Nanobody substitutions against a Mortierellaceae Velvet domain-containing protein

Target, a Velvet domain-containing protein from Mortierellaceae: MTFESVGGRIIISQAGGVTSPDSRITVRLVDMSRPEAGGITVSRQVILTGPRGRPFPIEFKILFDSQVYNPEKKYALSARIEEMTGDERLQYISAYHHPLPMNGRTLYGINILVQTIC

Starting nanobody, numbered sequentially like the target: QVQLVESGGGLVQAGGSLRLSCTASGRTFRIYSNAWFRQAPGKEREFLATVYVISGNTYYMDSVKGRFTISRDKGKNTVYLQMDSLKPEDTAVYYCTATDVYTDDAGYWGQGTQVTVSS

The predicted pose of the binder on its target:
Amino acid sequence: MTFESVGGRIIISQAGGVTSPDSRITVRLVDMSRPEAGGITVSRQVILTGPRGRPFPIEFKILFDSQVYNPEKKYALSARIEEMTGDERLQYISAYHHPLPMNGRTLYGINILVQTIC
Amino acid sequence: QVQLVESGGGLVQAGGSLRLSCTASGRTFRIYSNAWFRQAPGKEREFLATVYVISGNTYYMDSVKGRFTISRDKGKNTVYLQMDSLKPEDTAVYYCTATDVYTDDAGYWGQGTQVTVSS
Repeated sequence: MTFESVGGRIIISQAGGVTSPDSRITVRLVDMSRPEAGGITVSRQVILTGPRGRPFPIEFKILFDSQVYNPEKKYALSARIEEMTGDERLQYISAYHHPLPMNGRTLYGINILVQTIC
Repeated sequence: QVQLVESGGGLVQAGGSLRLSCTASGRTFRIYSNAWFRQAPGKEREFLATVYVISGNTYYMDSVKGRFTISRDKGKNTVYLQMDSLKPEDTAVYYCTATDVYTDDAGYWGQGTQVTVSS
């Protein structure tokens, strides 16, 4: 197996935000070309925010198997942040799937803008 | 629960245009995205385009980019597919979909509307 990566930061539009404590951040690499309404997850990274939460920006690095990558497909990133306790509320979500110019090699410096759920 | 109903299909000559509509009924709380797919006789379903409700961003497959336009009506749970410069190979059953902000799952599918493009 040969792993490449897509890395960057999860950001919000307002300065100074902090996630809730004890939350799960999920970043997904999605194949947008597949015949599923929400796309097909190719790879994911889970980040735990811990007891104090995590201030934005939040760094991510999602690995993918370069043998699974298909240059004819369209890929994108999405992110969501959910509480792991209590009501397990969805707190943040990316406003859209962020398209990627993938070519089977590692990408850096990708920003994923997330928004609070009203 | 949630039902999606497509309309606007029919018979059209090559080079013509059609506008498909898709309206959600029942109780939908938070649509994340709407998309259009099509399925021609003997072929697999093909993804065409999506629109994201929060941002308004759109995304198109190369096969329809420049000819098809996806949009939503603010204030209604209605998504549209404007299809211009139609070709006989666009003949298919067209499906709309909706995904929920609270899930990553495939979401809801409509029953489909037939589009037939004559040469």

All structures and outcomes here are computed rather than measured, with each effect inferred from a prediction of the interface.

The outcome of trial 1, T50M/Y102Q, is a predicted loss of binding. In CDR2, M50 reaches target P35, where threonine had no steady contact. In CDR3, Y102 lay against target L90, whereas Q102 makes a backbone hydrogen bond to target R80. Losing the nonpolar contact may outweigh the additions, but the substitutions are not separated. The starting design remains the parent.

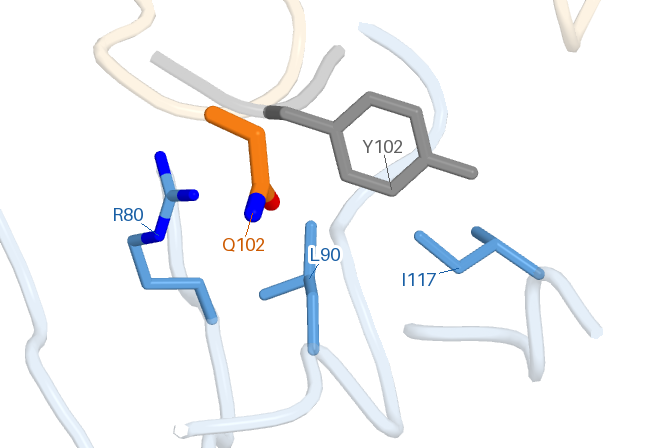
Y102Q near target R80 and L90, with the old side chain in gray, the new one in orange and target residues in blue. Throughout, dashed lines are the polar contacts of just the one model drawn; some don't hold up in repeat predictions, and the text doesn't count them.

In trial 2, grafting N57R onto the parent loosens its predicted grip. N57 in CDR2 rests against target Y96, and the variant cannot be placed reliably. A long, charged arginine may fit poorly where a small, neutral amide sat.

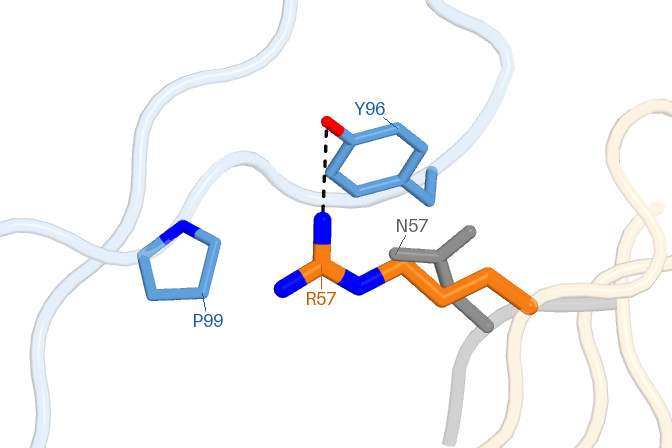
N57R with target Y96 and P99.

With V101N in trial 3, the modelled hold on the target loosens sharply. V101 in CDR3 hydrogen-bonds to target R80 through its backbone, and the variant has no dependable binding position. Asparagine could make the same backbone bond, so the likelier problem is a polar side chain in a spot that favors a nonpolar one.

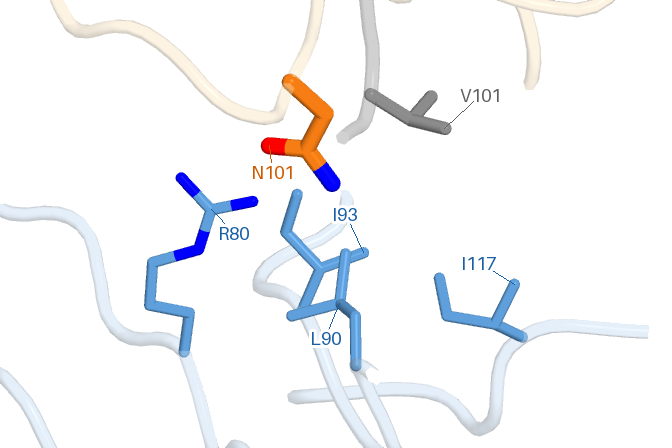
V101N laid onto the parent's pose, with target R80, L90 and I93.

Trial 4, T103Y/A106P in CDR3, gives a predicted loss of binding. T103 only grazed target R80, and Y103 finds no lasting partner. P106 meets target E36, a contact alanine lacked, and binder I54 gains target Q115. These contacts do not explain the loss, though proline may constrain the loop unfavorably.

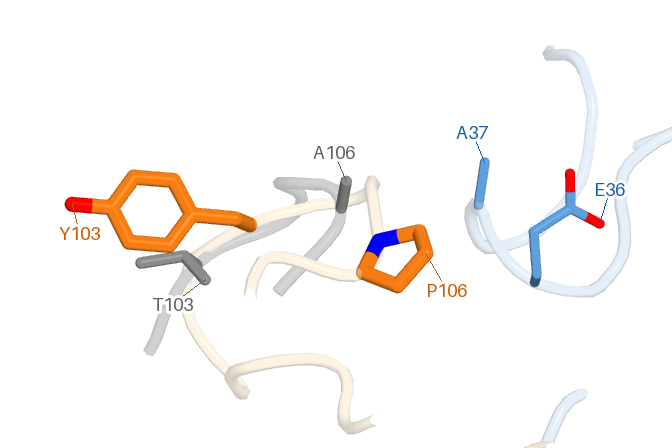
A106P and T103Y with target E36 and A37, the old binder laid onto the new pose.

Adding S55G/V101M/A106S in trial 5 improves the predicted grip. G55 in CDR2 gives up serine's contact with target A95. In place of valine's backbone bond to target R80, M101 lies against target L90 and I93, a hydrophobic pair that suits its flexible, nonpolar side chain. S106 adds a backbone-to-backbone hydrogen bond with target A37. Binder Y32 also gains target Y96 and H97, while binder Y59 loses target K74. No one substitution can take the credit, and all three enter the new parent.

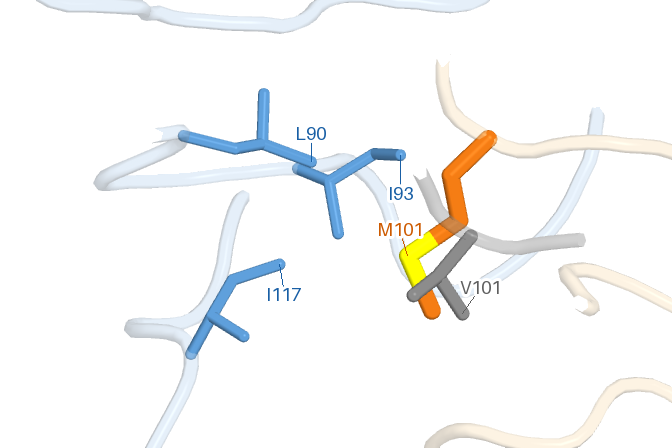
V101M with target L90, I93 and I117.

With Y32I in trial 6, the computed hold weakens greatly. Y32 in CDR1 lies across target I93, A95, Y96 and H97 and hydrogen-bonds to the backbone of target S94 and Y96. The variant's placement is uncertain. Isoleucine has neither the broad ring nor the hydroxyl, so hydrophobicity alone appears insufficient here.

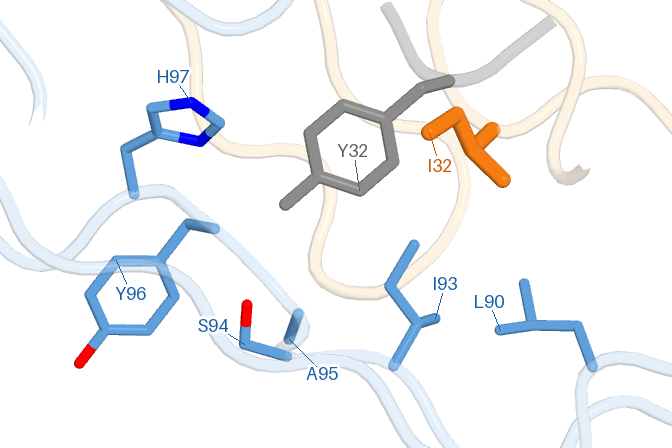
Y32I with target I93, S94, A95, Y96 and H97.

The outcome of trial 7, T99E, is a predicted gain in binding. T99 in CDR3 touched the target loop at E36, A37 and G38. E99 keeps G38 and adds a salt bridge to target R28 and a hydrogen bond to target H97. The longer, acidic side chain seems to reach partners that threonine could not, outweighing the loss of backbone bonds from binder D105 and S106 to target A37. This design becomes the parent.

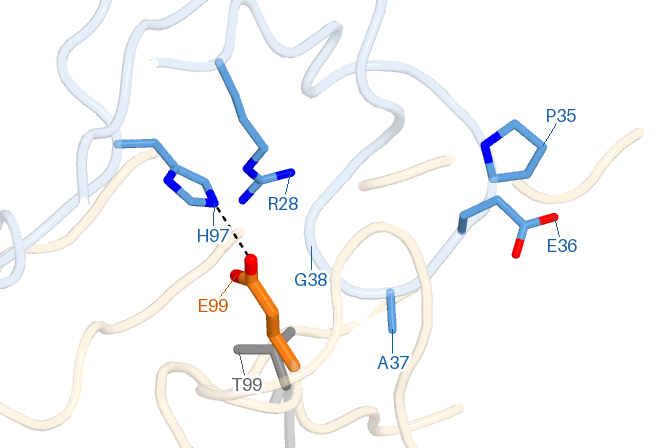
T99E with target R28, E36, A37, G38 and H97.

In trial 8, grafting on Y52W/Y59S/T97M loosens the predicted grip. W52 in CDR2 keeps tyrosine's contacts with target Y96 and H97, and M97 in CDR3 keeps threonine's with target A37. The clear difference is at CDR2 position 59, where tyrosine covered target M32, K74 and P99 and serine makes no consistent contact. That lost surface is a plausible cause, and the substitutions are dropped.

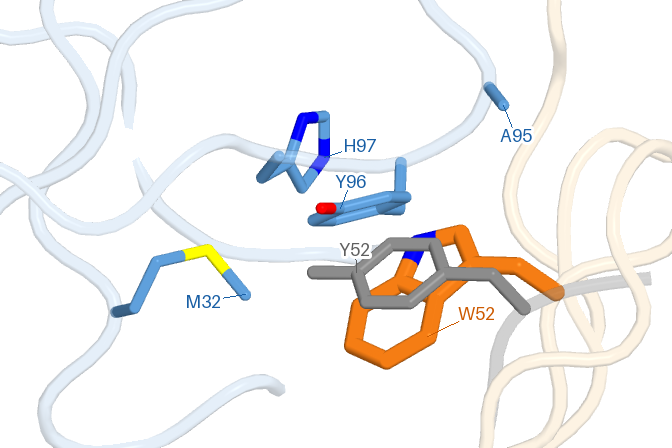
Y52W with target M32, A95, Y96 and H97.

With Y32T/T97L in trial 9, the modelled hold loosens sharply, and no reliable arrangement emerges. Threonine retains a hydroxyl at position 32 but is probably too short to span target I93 to H97 as tyrosine does. T97L also puts a larger side chain where the binder met target A37, and may contribute.

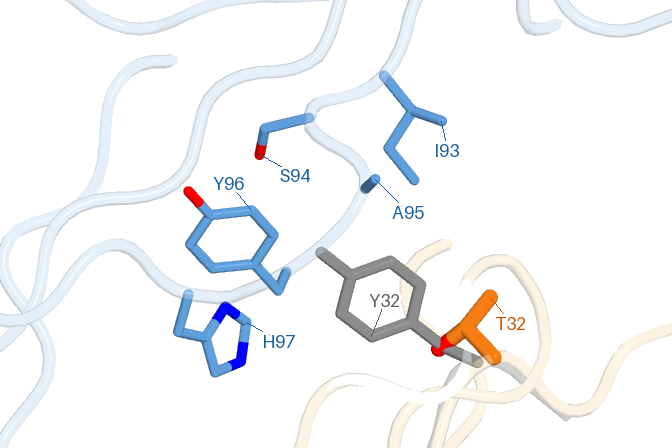
Y32T laid onto the parent's pose, with target I93 through H97.

Trial 10, Y52K/D105G/G107K, brings a large predicted loss of binding, and the complex is too uncertain to read. In the parent, Y52 sits against target Y96 and H97, and G107 in CDR3 brushes target A37. D105 forms a salt bridge with target R28, touches target I40 and hydrogen-bonds to target T41. Removing an acid and adding two lysines probably suits this arginine-bearing surface poorly, as may losing the ring at 52.

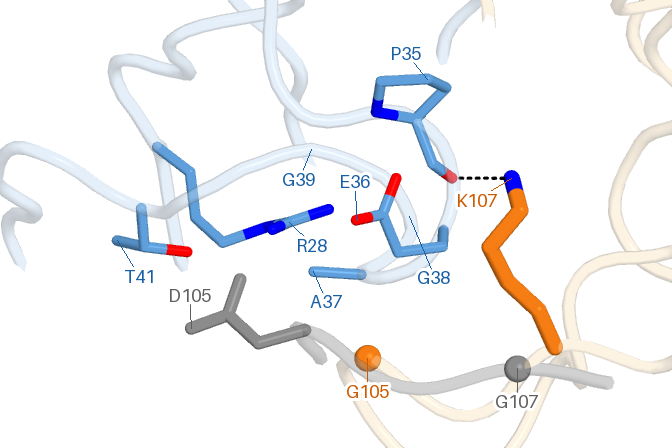
D105G and G107K with target R28, A37, G38 and T41.

Adding Y32V/Y52F in trial 11 greatly weakens the predicted grip and leaves the binder's position unresolved. Both tyrosines contacted target Y96 and H97. Phenylalanine keeps the ring at 52, whereas valine removes both ring and hydroxyl at 32. Given the result for Y32I alone, Y32V is the stronger suspect.

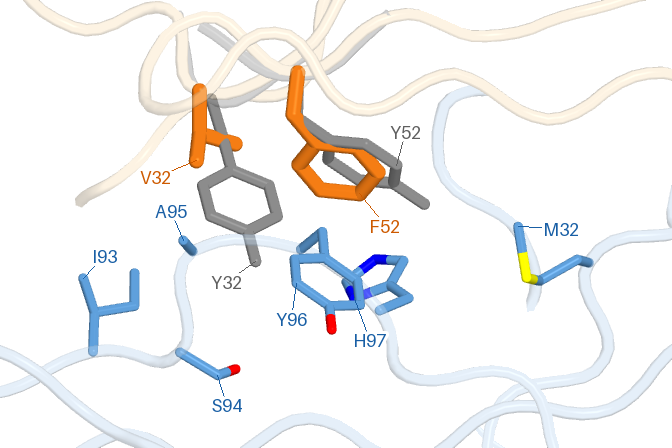
Y32V and Y52F laid onto the parent's pose, with target I93 through H97.

With Y32I/N57T in trial 12, the computed hold again loosens sharply, with no trustworthy placement. N57T alters a contact with target Y96, but Y32I caused a large drop by itself in trial 6, so little can be learned about threonine at 57.

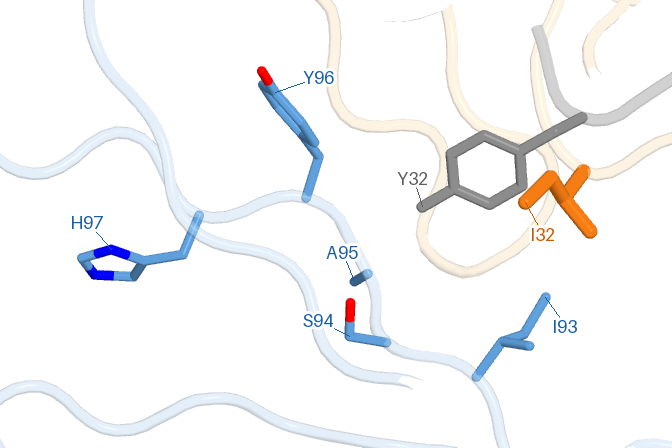
Y32I with target I93 through H97.

The outcome of trial 13, Y52M/Y108V, is a large predicted loss of binding, without a settled complex. Y108 in CDR3 only skimmed target A37, while Y52 lay against target Y96 and H97. Methionine may be a poor replacement for a flat ring beside those aromatic residues, although Y108 could also support its own loop.

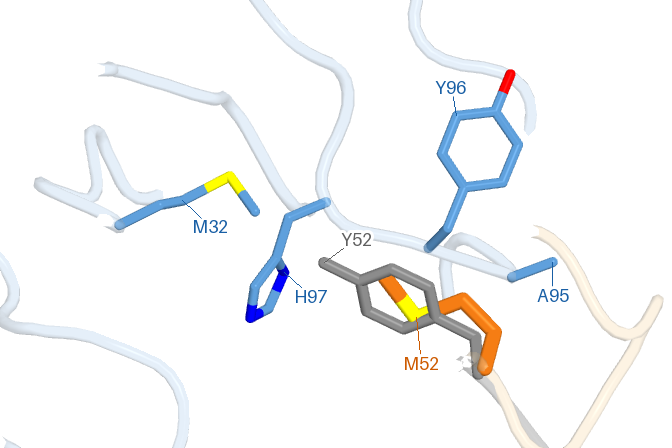
Y52M laid onto the parent's pose, with target M32, A95, Y96 and H97.

In trial 14, grafting on F29S/Y102Q improves the predicted grip. Position 29 in CDR1 has no steady target contact as either residue. Q102 keeps tyrosine's contact with target L90, and its amide suits the polar groups nearby, hydrogen-bonding to target E82 and the backbone of target E88. Binder D105 also gains a salt bridge to target R44. Y102Q made different contacts in trial 1, so its value may depend on the rest of the binder, and an indirect effect of F29S cannot be excluded. Both substitutions pass into the new parent.

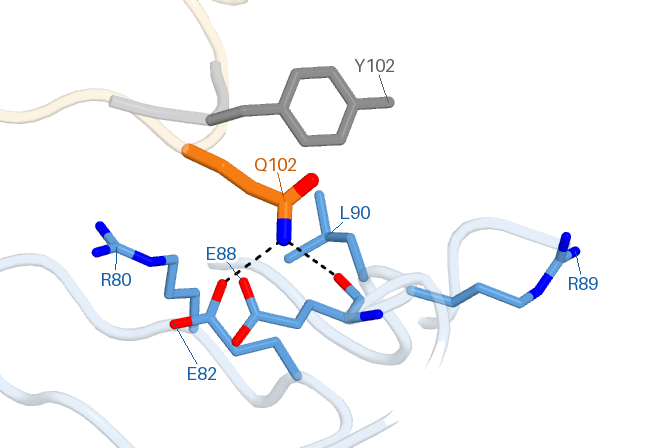
Y102Q with target R80, E82, E88 and L90.

With Y52F/Y59W/D104S in trial 15, the modelled hold weakens greatly. F52 retains target Y96 and H97, and W59 adds target A76 to tyrosine's contacts. In CDR3, however, D104 formed salt bridges with target R28, R44 and R80, and S104 manages only a hydrogen bond to R80. Binder M101 also loses target I93, and binder Q102 loses target E82 and L90, as both form backbone bonds to R80. Removing the charge amid the arginines is the likeliest cause, though it is not tested alone.

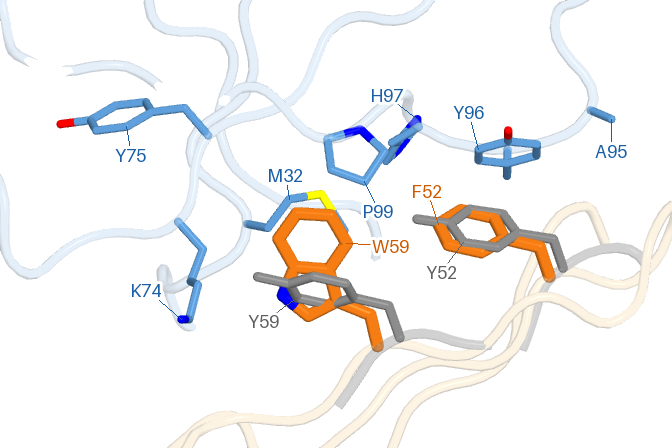
Y59W and Y52F with target M32, K74, Y96, H97 and P99.

Trial 16, Y32S/Y59N/E99L, gives a large predicted loss of binding, and the variant cannot be positioned with confidence. It removes the rings that covered target I93 to H97 and target M32, K74 and P99. Leucine also cannot replace the polar bonds from E99 to target R28 and H97. Any of these could account for the drop.

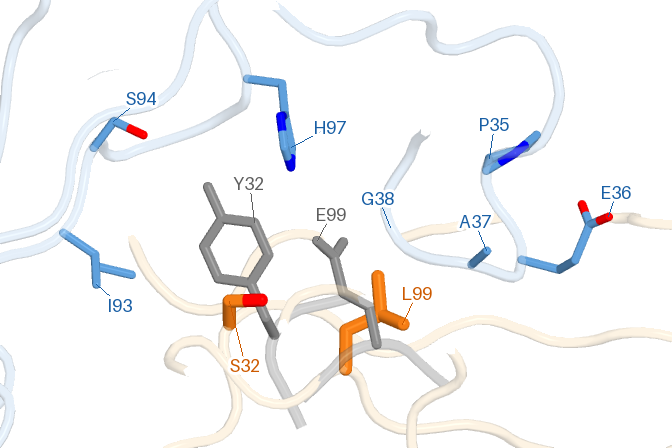
Y32S and E99L with target G38, I93, S94 and H97.

Adding D105N in trial 17 loosens the predicted grip. Asparagine preserves the contacts with target I40 and T41, including hydrogen bonds to the side chain and backbone of T41, but the salt bridge to target R44 disappears. Because the two residues are nearly the same shape, this points to the negative charge itself as useful.

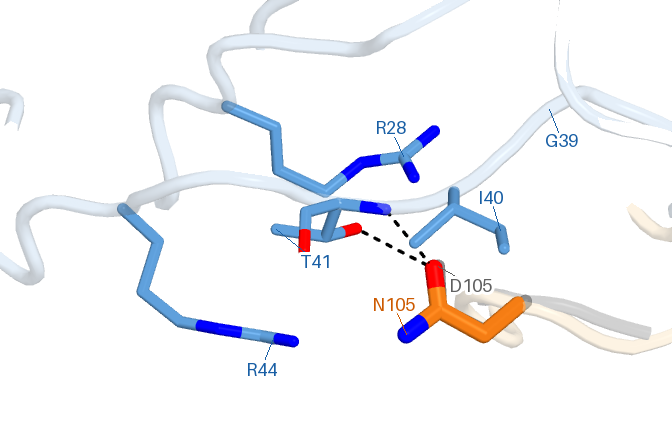
D105N with target R28, I40, T41 and R44.

With I54Y/Q102N/D105E in trial 18, the computed hold loosens sharply. Y54 in CDR2 keeps isoleucine's contact with target A95 and adds target Q115 and I117. The shorter N102 loses target E82, E88 and L90 and only grazes target R80. The longer E105 keeps its charge but merely skims target A37, T41 and R44. Binder Y32, E99 and M101 each lose a contact too. Side-chain length probably matters at 102 and 105, though the substitutions are not separated.

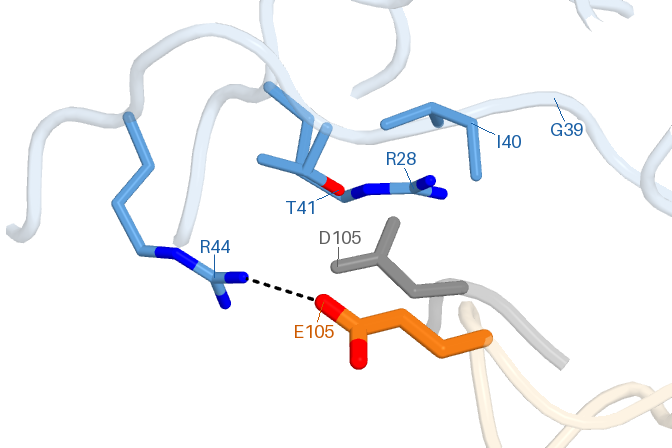
D105E with target R28, I40, T41 and R44.

The best design overall is the parent from trial 14, carrying F29S/S55G/T99E/V101M/Y102Q/A106S. It has a confidently modelled interface and is predicted to bind far better than the start.

Final nanobody: QVQLVESGGGLVQAGGSLRLSCTASGRTSRIYSNAWFRQAPGKEREFLATVYVIGGNTYYMDSVKGRFTISRDKGKNTVYLQMDSLKPEDTAVYYCTAEDMQTDDSGYWGQGTQVTVSS

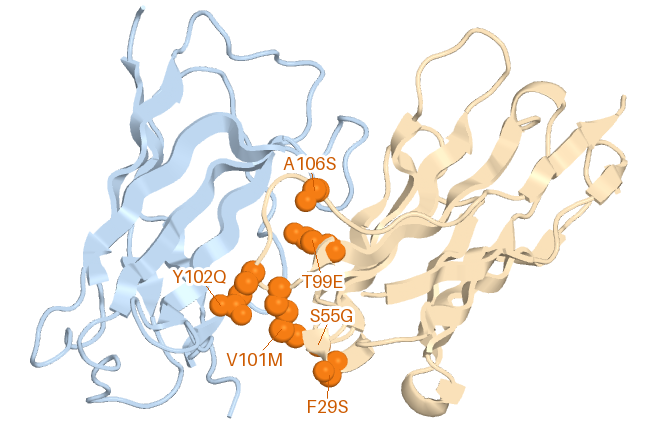
The whole final complex, with the target in pale blue, the binder in pale orange and side chains that differ from the start as orange spheres.

Against this target, the predictions favor an acidic CDR3 facing target R28, R44 and R80, with glutamate at binder position 99 and aspartate at 104 and 105. Single substitutions support 99 and 105, while the case for 104 rests on its contacts and a combined trial. Beside these, they favor a nonpolar residue such as methionine at 101 for target L90 and I93, and glutamine at 102, in the final context, for target E82 and E88.

They also favor tyrosine at binder position 32 along target I93 to H97, an aromatic ring at 52 against target Y96 and H97, and another at 59 over target M32, K74 and P99. Tyrosine is the best-supported choice at both 52 and 59. The changes to avoid are shrinking these rings, removing the CDR3 acids, placing arginine at 57 or asparagine at 101, and probably shortening Q102 or lengthening D105.